# Mutations in a minibinder designed against a bacterial esterase

The target is a bacterial esterase.

Target sequence: MAKIWFHDVDLDRMNKMSQKTLVTHLGIQLTNMTEDTLEGTMPVDERTFQPARLLHGGASCVLAETLGSIAANMCIDTNEKMAVGQHIEATHIRSATKGHVRGVAKNIYMGKSTQTWRIEIYNDDNKLICDSKIIMAIVNKSSKTTA

Starting binder sequence: SDLDDYTEGEVSIMINVIYQMARRYGTKEEILEFAEILEEYLERNPPSEALRSNIEWIIEQLKGLVQ

The predicted pose of the binder on its target:
């Protein structure tokens, strides 16, 4: 399977950068890349719990969108273009109460105007807890029509 | 600890992602803080024209969100 990545990145540096930003308070870590996948983890703890101390479905959606958005932007010339989240859907299959969850973003479609990524999220026992899909729109940065 | 230690490719990916998250979930204060971080990066670093243009566009979009 052909390598889809436009960028050559260091996941440890990417993790350090994201820890310093306001938008990744959930402890998400990028852990692995293959030719067409990006993987990351997220803790199941006070940062990601809903009030009943189960992994919040919203936190799973943030993990999915984060992995899909990073993966999509890694596939394009970010000097000229941006991949913007257009649509996300998620099916919550199983609860999680401790440990970590692992998300795997796999490319489904790589087009000039859109990309589709599937993000499957697993618990420590490798049981599926969330199945999701994100559509990323590819827009030009010099355009004032995107918002 | 800040954007100065990263390649331009790494910066460009992450500012795109952070912009989207800030637009969707950010408070007015968080959006302005991110714009300030980007302005400071431009002052300390003479980036390529492409990255400068990218960052300037994002700063403009962020400020537009809080008008």
């Amino acid at each position: 399977m052909a390598k889809i990545w436009f960028h050559d990145v260091d996941l440890d540096r990417m993790n350090k950068m994201s820890q310093k930003t306001l938008v990744t308070h959930l402890g998400i870590q990028l852990t692995n890349m293959t030719e067409d996948t990006l993987e990351g983890t997220m803790p199941v703890d006070e940062r990601t719990f809903q009030p009943a101390r189960l992994l919040h479905g919203g936190a799973s959606c943030v993990l999915a969108e984060t992995l899909g958005s990073i993966a999509a932007n890694m596939c394009i010339d970010t000097n000229e273009k941006m991949a913007v989240g257009q649509h996300i859907e998620a099916t919550h299959i199983r609860s999680a109460t401790k440990g970590h969850v692992r998300g795997v973003a796999k490319n489904i479609y790589m087009g000039k105007s859109t990309q589709t990524w599937r993000i499957e999220i697993y618990n420590d026992d490798n049981k599926l807890i969330c199945d999701s899909k994100i559509i990323m729109a590819i827009v030009n940065k010099s355009s004032k029509t995107t918002a | 600890s800040d954007l100065d230690d990263y390649t331009e490719g790494e910066v460009s990916i992450m500012i795109n992602v952070i912009y989207q998250m800030a637009r969707r979930y950010g408070t007015k204060e968080e959006i302005l803080e991110f714009a300030e971080i980007l302005e400071e990066y431009l002052e300390r670093n003479p980036p390529s024209e492409a990255l400068r243009s990218n960052i300037e566009w994002i700063i403009e979009q962020l400020k537009g969100l809080v008008q």

All structures and binding outcomes here are computed predictions rather than measurements.

## Helix 1 around binder position 13

The first variant, G9→K/I13→N/Q20→R, probably leaves the binder holding the target far less tightly than the starting design does. Originally, binder G9 only grazes target H7 and T78, binder I13 rests against target H7, M14, N73 and M74, and binder Q20 meets target V84 and hydrogen-bonds to the G85 backbone. The variant yields no reliable pose, so the loss cannot be traced to one mutation. The starting design remains the current lead.

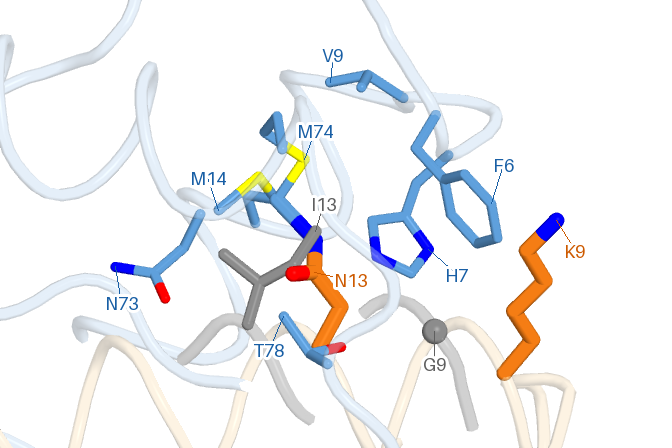
Binder I13→N and G9→K near target H7, M14, N73, M74 and T78, with old side chains in gray, new ones in orange and target residues in blue. These views use one predicted model apiece and draw its polar contacts as dashes; the discussion ignores those that don't recur across predictions.

If I13→Q is made alone, binding is likely to be poorer. Glutamine keeps contact with target H7 and M74 but loses M14 and N73, and binder E10 slips away from target V9, D10 and M14. A polar amide plausibly suits this methionine-lined patch less well than a hydrocarbon side chain. The mutation is dropped.

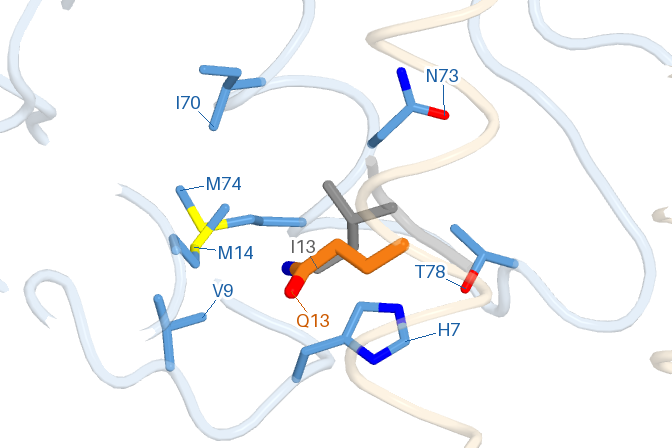
Binder I13→Q among target H7, V9, M14, N73 and M74.

Compared with the current lead, I13→Y produces equivalent predicted binding. The ring retains target H7 and M14 and exchanges N73 and M74 for V9 and T78. Set beside the glutamine result, this suggests that nonpolar surface matters more here than exact shape. With no gain, isoleucine stays.

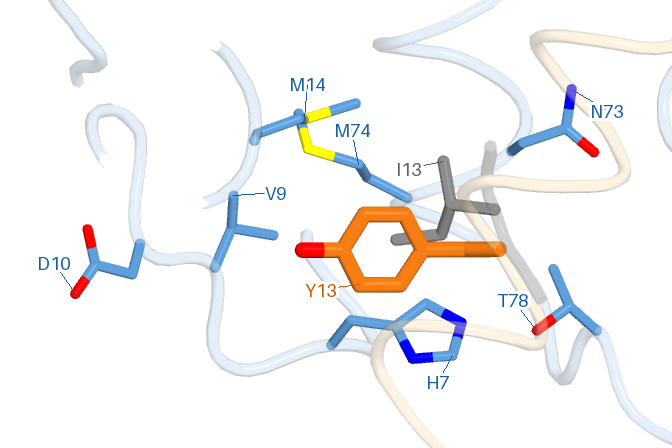
Binder I13→Y among target H7, V9, M14 and T78.

## The N-terminal loop and helix 1

The model indicates that S1→L/R23→E weakens the interface. Binder L1 reaches target M17 and T21, where serine had no lasting contact, while binder position 23 makes none with either side chain. Binder E10 loses its contacts with target V9 and D10, but the cause of the decline is unclear. Neither mutation is kept.

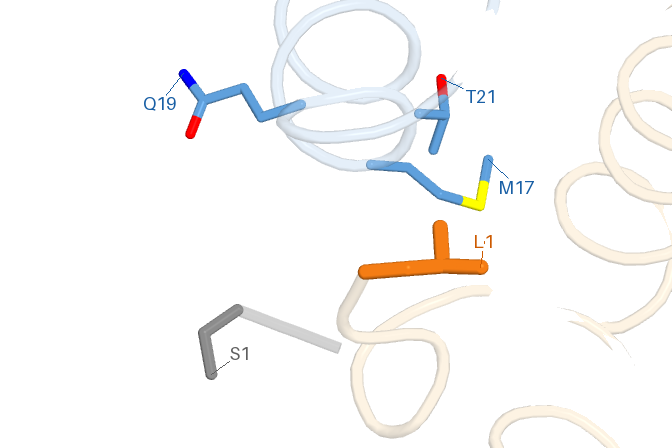
Binder S1→L near target M17, Q19 and T21, with the old binder superimposed on the new pose.

L3→F probably leaves the binder attached just as tightly. Phenylalanine lies against target M17 as leucine does, so the larger hydrophobic group finds no additional partner. The current lead is unchanged.

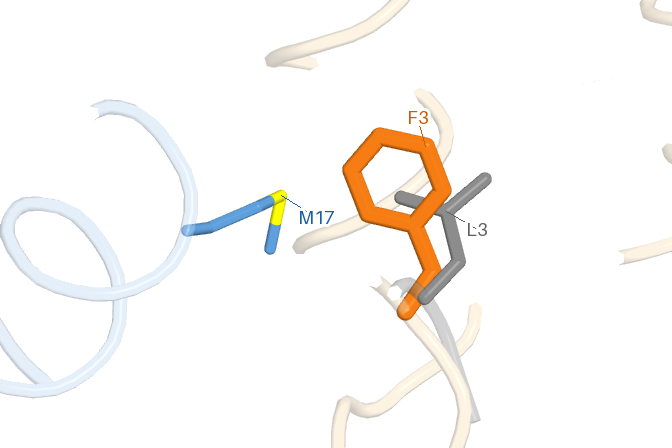
Binder L3→F beside target M17.

With Y6→W/E10→K/Q20→L, binding is likely to be poorer, and the model cannot place the variant with confidence. In the current lead, binder Y6 covers target R13 and M17, and binder E10 forms a salt bridge with R13. Lysine could turn that attraction into repulsion, and leucine at binder position 20 lacks a side chain able to hydrogen-bond to target G85. These effects cannot be separated, and the set is discarded.

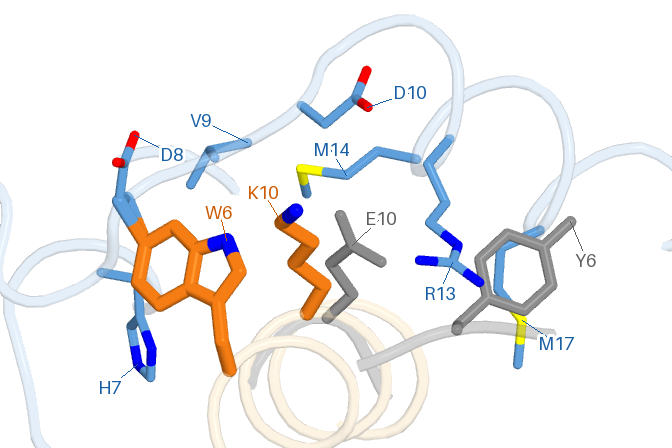
Binder E10→K and Y6→W near target V9, D10, R13, M14 and M17.

Relative to the current lead, V17→L gives comparable predicted binding. Binder V17 sits against target S69 and I70, whereas the longer leucine keeps I70 and reaches L22 in place of S69. The site appears to accept either aliphatic residue, and valine is retained.

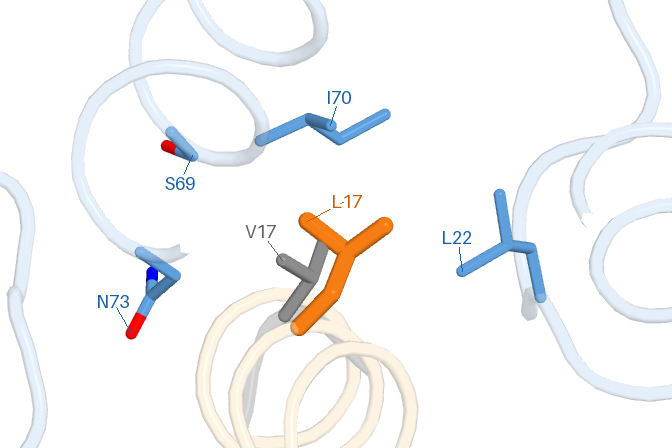
Binder V17→L near target L22, S69, I70 and N73.

According to the model, E10→F/M14→P/E30→Y greatly weakens the interface, and no dependable pose emerges. The mutations remove binder E10's salt bridge, binder M14's packing against target M14, M17, S18 and I70, and the glutamate that meets target L22. Proline, which cannot donate a backbone hydrogen bond, may also distort helix 1, although its effect is not isolated. The variant is set aside.

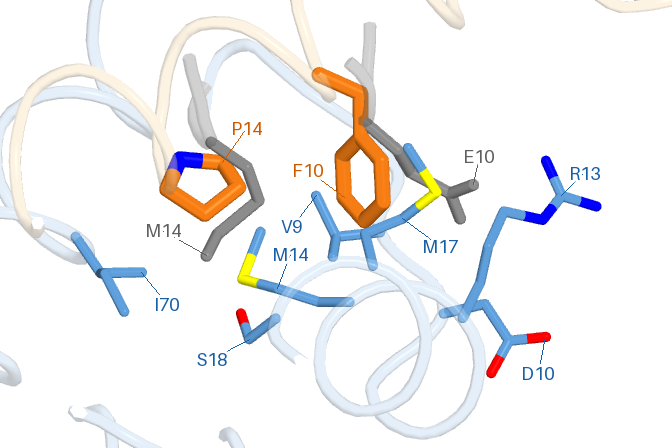
Binder E10→F and M14→P near target R13, M14, M17, S18 and I70.

E10→I alone probably leaves binding about as tight as before. Isoleucine gives up the salt bridge with target R13 and the hydrogen bond to the D10 backbone, but lies against target V9, R13, M14 and M17. Nonpolar packing may compensate, so the salt bridge seems dispensable. The current lead keeps its glutamate.

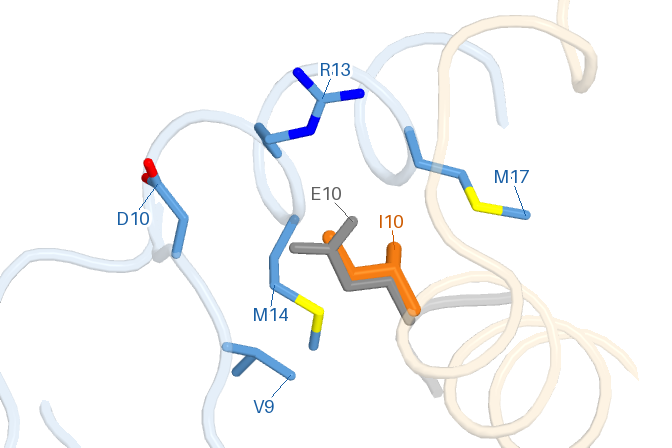
Binder E10→I among target V9, D10, R13, M14 and M17.

If L3→E is introduced, binding is likely to be better. Leucine's contact with target M17 disappears, and glutamate finds no stable partner, so the contacts do not explain the gain. Since phenylalanine brings no benefit here either, hydrophobic packing at binder position 3 appears unnecessary. This variant becomes the current lead.

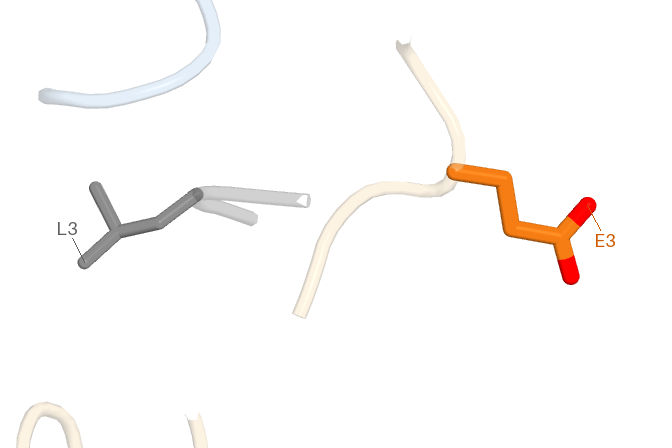
Binder L3→E, with the old binder superimposed on the new pose and no target residue near enough to be drawn.

## Helix 3 and the contacts around target H7, T78 and E65

Set against the current lead, A50→F produces equivalent predicted binding. Both alanine and phenylalanine touch only target N79 from binder helix 3. That polar loop residue probably offers little to an aromatic ring, and the mutation is not adopted.

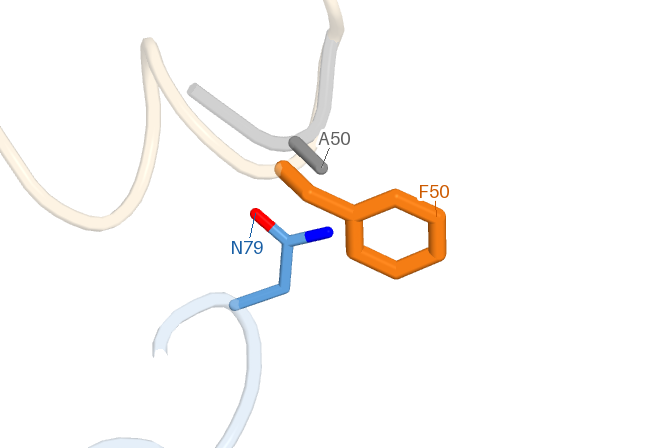
Binder A50→F beside target N79.

In the model, D4→Y/G9→L weakens the interface. Binder D4 forms a salt bridge with target K16 in the current lead, and tyrosine supplies no steady contact in its place. Binder L9 leans on target H7, which glycine hardly reaches. The lost charge pair may outweigh this added packing, but neither mutation is tested alone, and both are dropped.

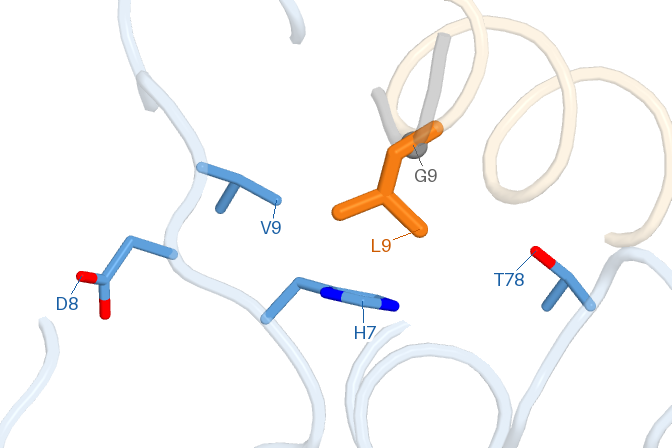
Binder G9→L near target H7, D8, V9 and T78.

G9→R/Y19→E/Y25→Q probably leaves the binder holding the target less tightly. Binder R9 packs against target H7 and hydrogen-bonds to it. However, binder position 19 loses its contact with target M82, and position 25 trades a hydrogen bond to target E65 for a faint touch on V62. Removing the two tyrosines plausibly costs more than arginine adds. The current lead stands.

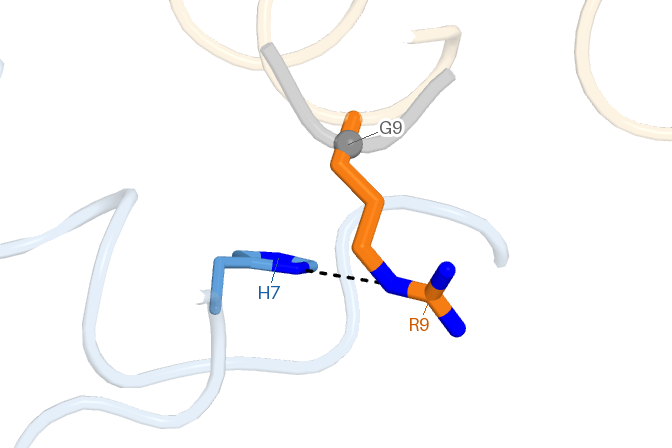
Binder G9→R beside target H7.

If Y6→F/G9→S is made, binding is likely to be better. Binder F6 still covers target R13 and M17, though without tyrosine's hydrogen bond to the M17 backbone. Binder S9 both touches and hydrogen-bonds to target H7, and binder N54 gains a hydrogen bond to target N79. Serine may suit the histidine by offering a polar partner with little bulk, but the improvement belongs to the pair. Both mutations join L3→E in the current lead.

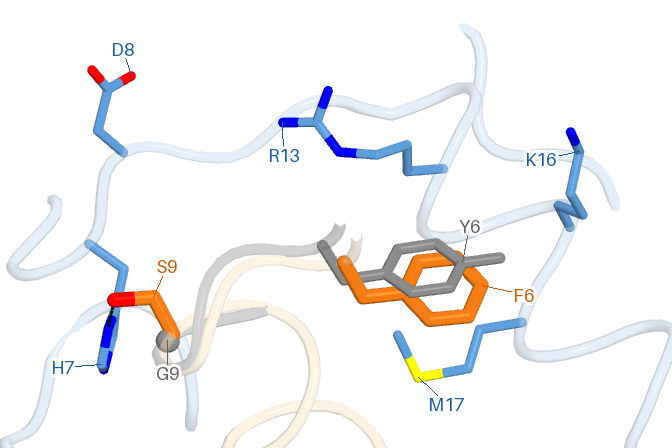
Binder Y6→F and G9→S near target H7, R13, K16 and M17.

Compared with that design, I13→V/Q20→D/R24→K produces tighter predicted binding. Binder V13 keeps all of isoleucine's partners, consistent with a nonpolar preference there. Binder D20 retains target V84, loses M82 and hydrogen-bonds to the G85 backbone, although it lies close to the like-charged E65. Binder K24 preserves the salt bridge with target E65, perhaps offsetting that repulsion, and also bonds to the G85 backbone. Further away, binder N54 and W57 gain hydrogen bonds to target K141 and the S142 backbone, respectively. No single mutation can be credited, and all three are carried forward.

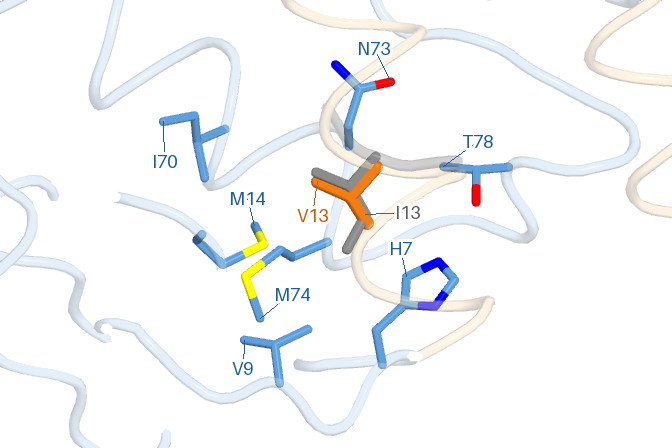
Binder I13→V among target H7, M14, I70, N73 and M74.

The model suggests that S12→T leaves the strength of the interface intact. Threonine preserves serine's hydrogen bond to target T78 and adds some packing against it. The shared hydroxyl seems sufficient, and serine stays.

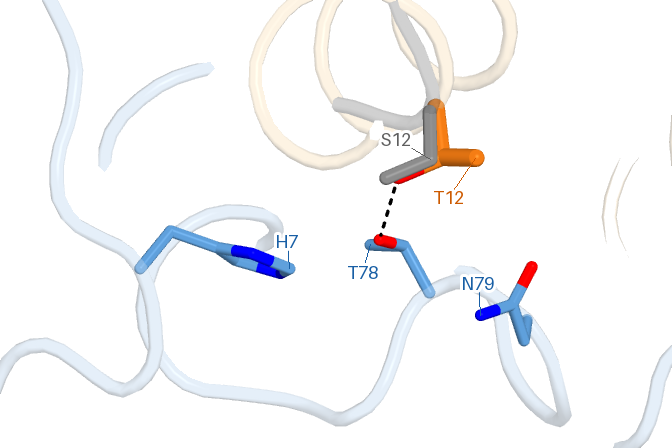
Binder S12→T near target H7, T78 and N79.

## The interface as a whole

The best design carries L3→E/Y6→F/G9→S/I13→V/Q20→D/R24→K. It is predicted to bind far better than the starting design, and its interface is modelled with confidence.

Final binder sequence: SDEDDFTESEVSVMINVIYDMARKYGTKEEILEFAEILEEYLERNPPSEALRSNIEWIIEQLKGLVQ

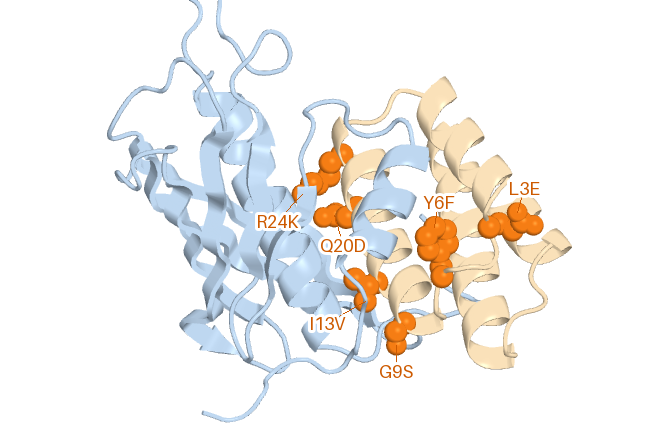
The final complex, with the target in pale blue, the binder in pale orange and side chains that differ from the start as orange spheres.

The predictions favor a nonpolar core along binder helix 1. Binder positions 13, 14, 17 and 18 cover target M14, M17, T21, V23, I70 and M74. Valine, isoleucine or tyrosine is accommodated at position 13, and valine or leucine at 17. Aromatic residues flank this core, with binder F6 on target R13 and M17, and binder Y19 and W57 on target M82.

Around the core, the favored design uses polar partners. Small hydroxyl side chains at binder positions 9 and 12 meet target H7 and T78, while binder N16 and N54 hydrogen-bond to target N73, N79 and K141 between them. Binder K24 and Y25 engage target E65, and D20 and K24 bond to the target G85 backbone. Binder position 10 accepts glutamate or isoleucine, and position 3 does best as glutamate, for reasons the contacts leave open.

The clearest substitution to avoid, on these predictions, is glutamine at binder position 13. Evidence from combined mutations also argues, less firmly, against asparagine there, lysine at 10, proline at 14, large side chains at 9, and replacing D4, Y19 or Y25. Extra bulk at binder positions 3, 12 and 50 brings no predicted benefit.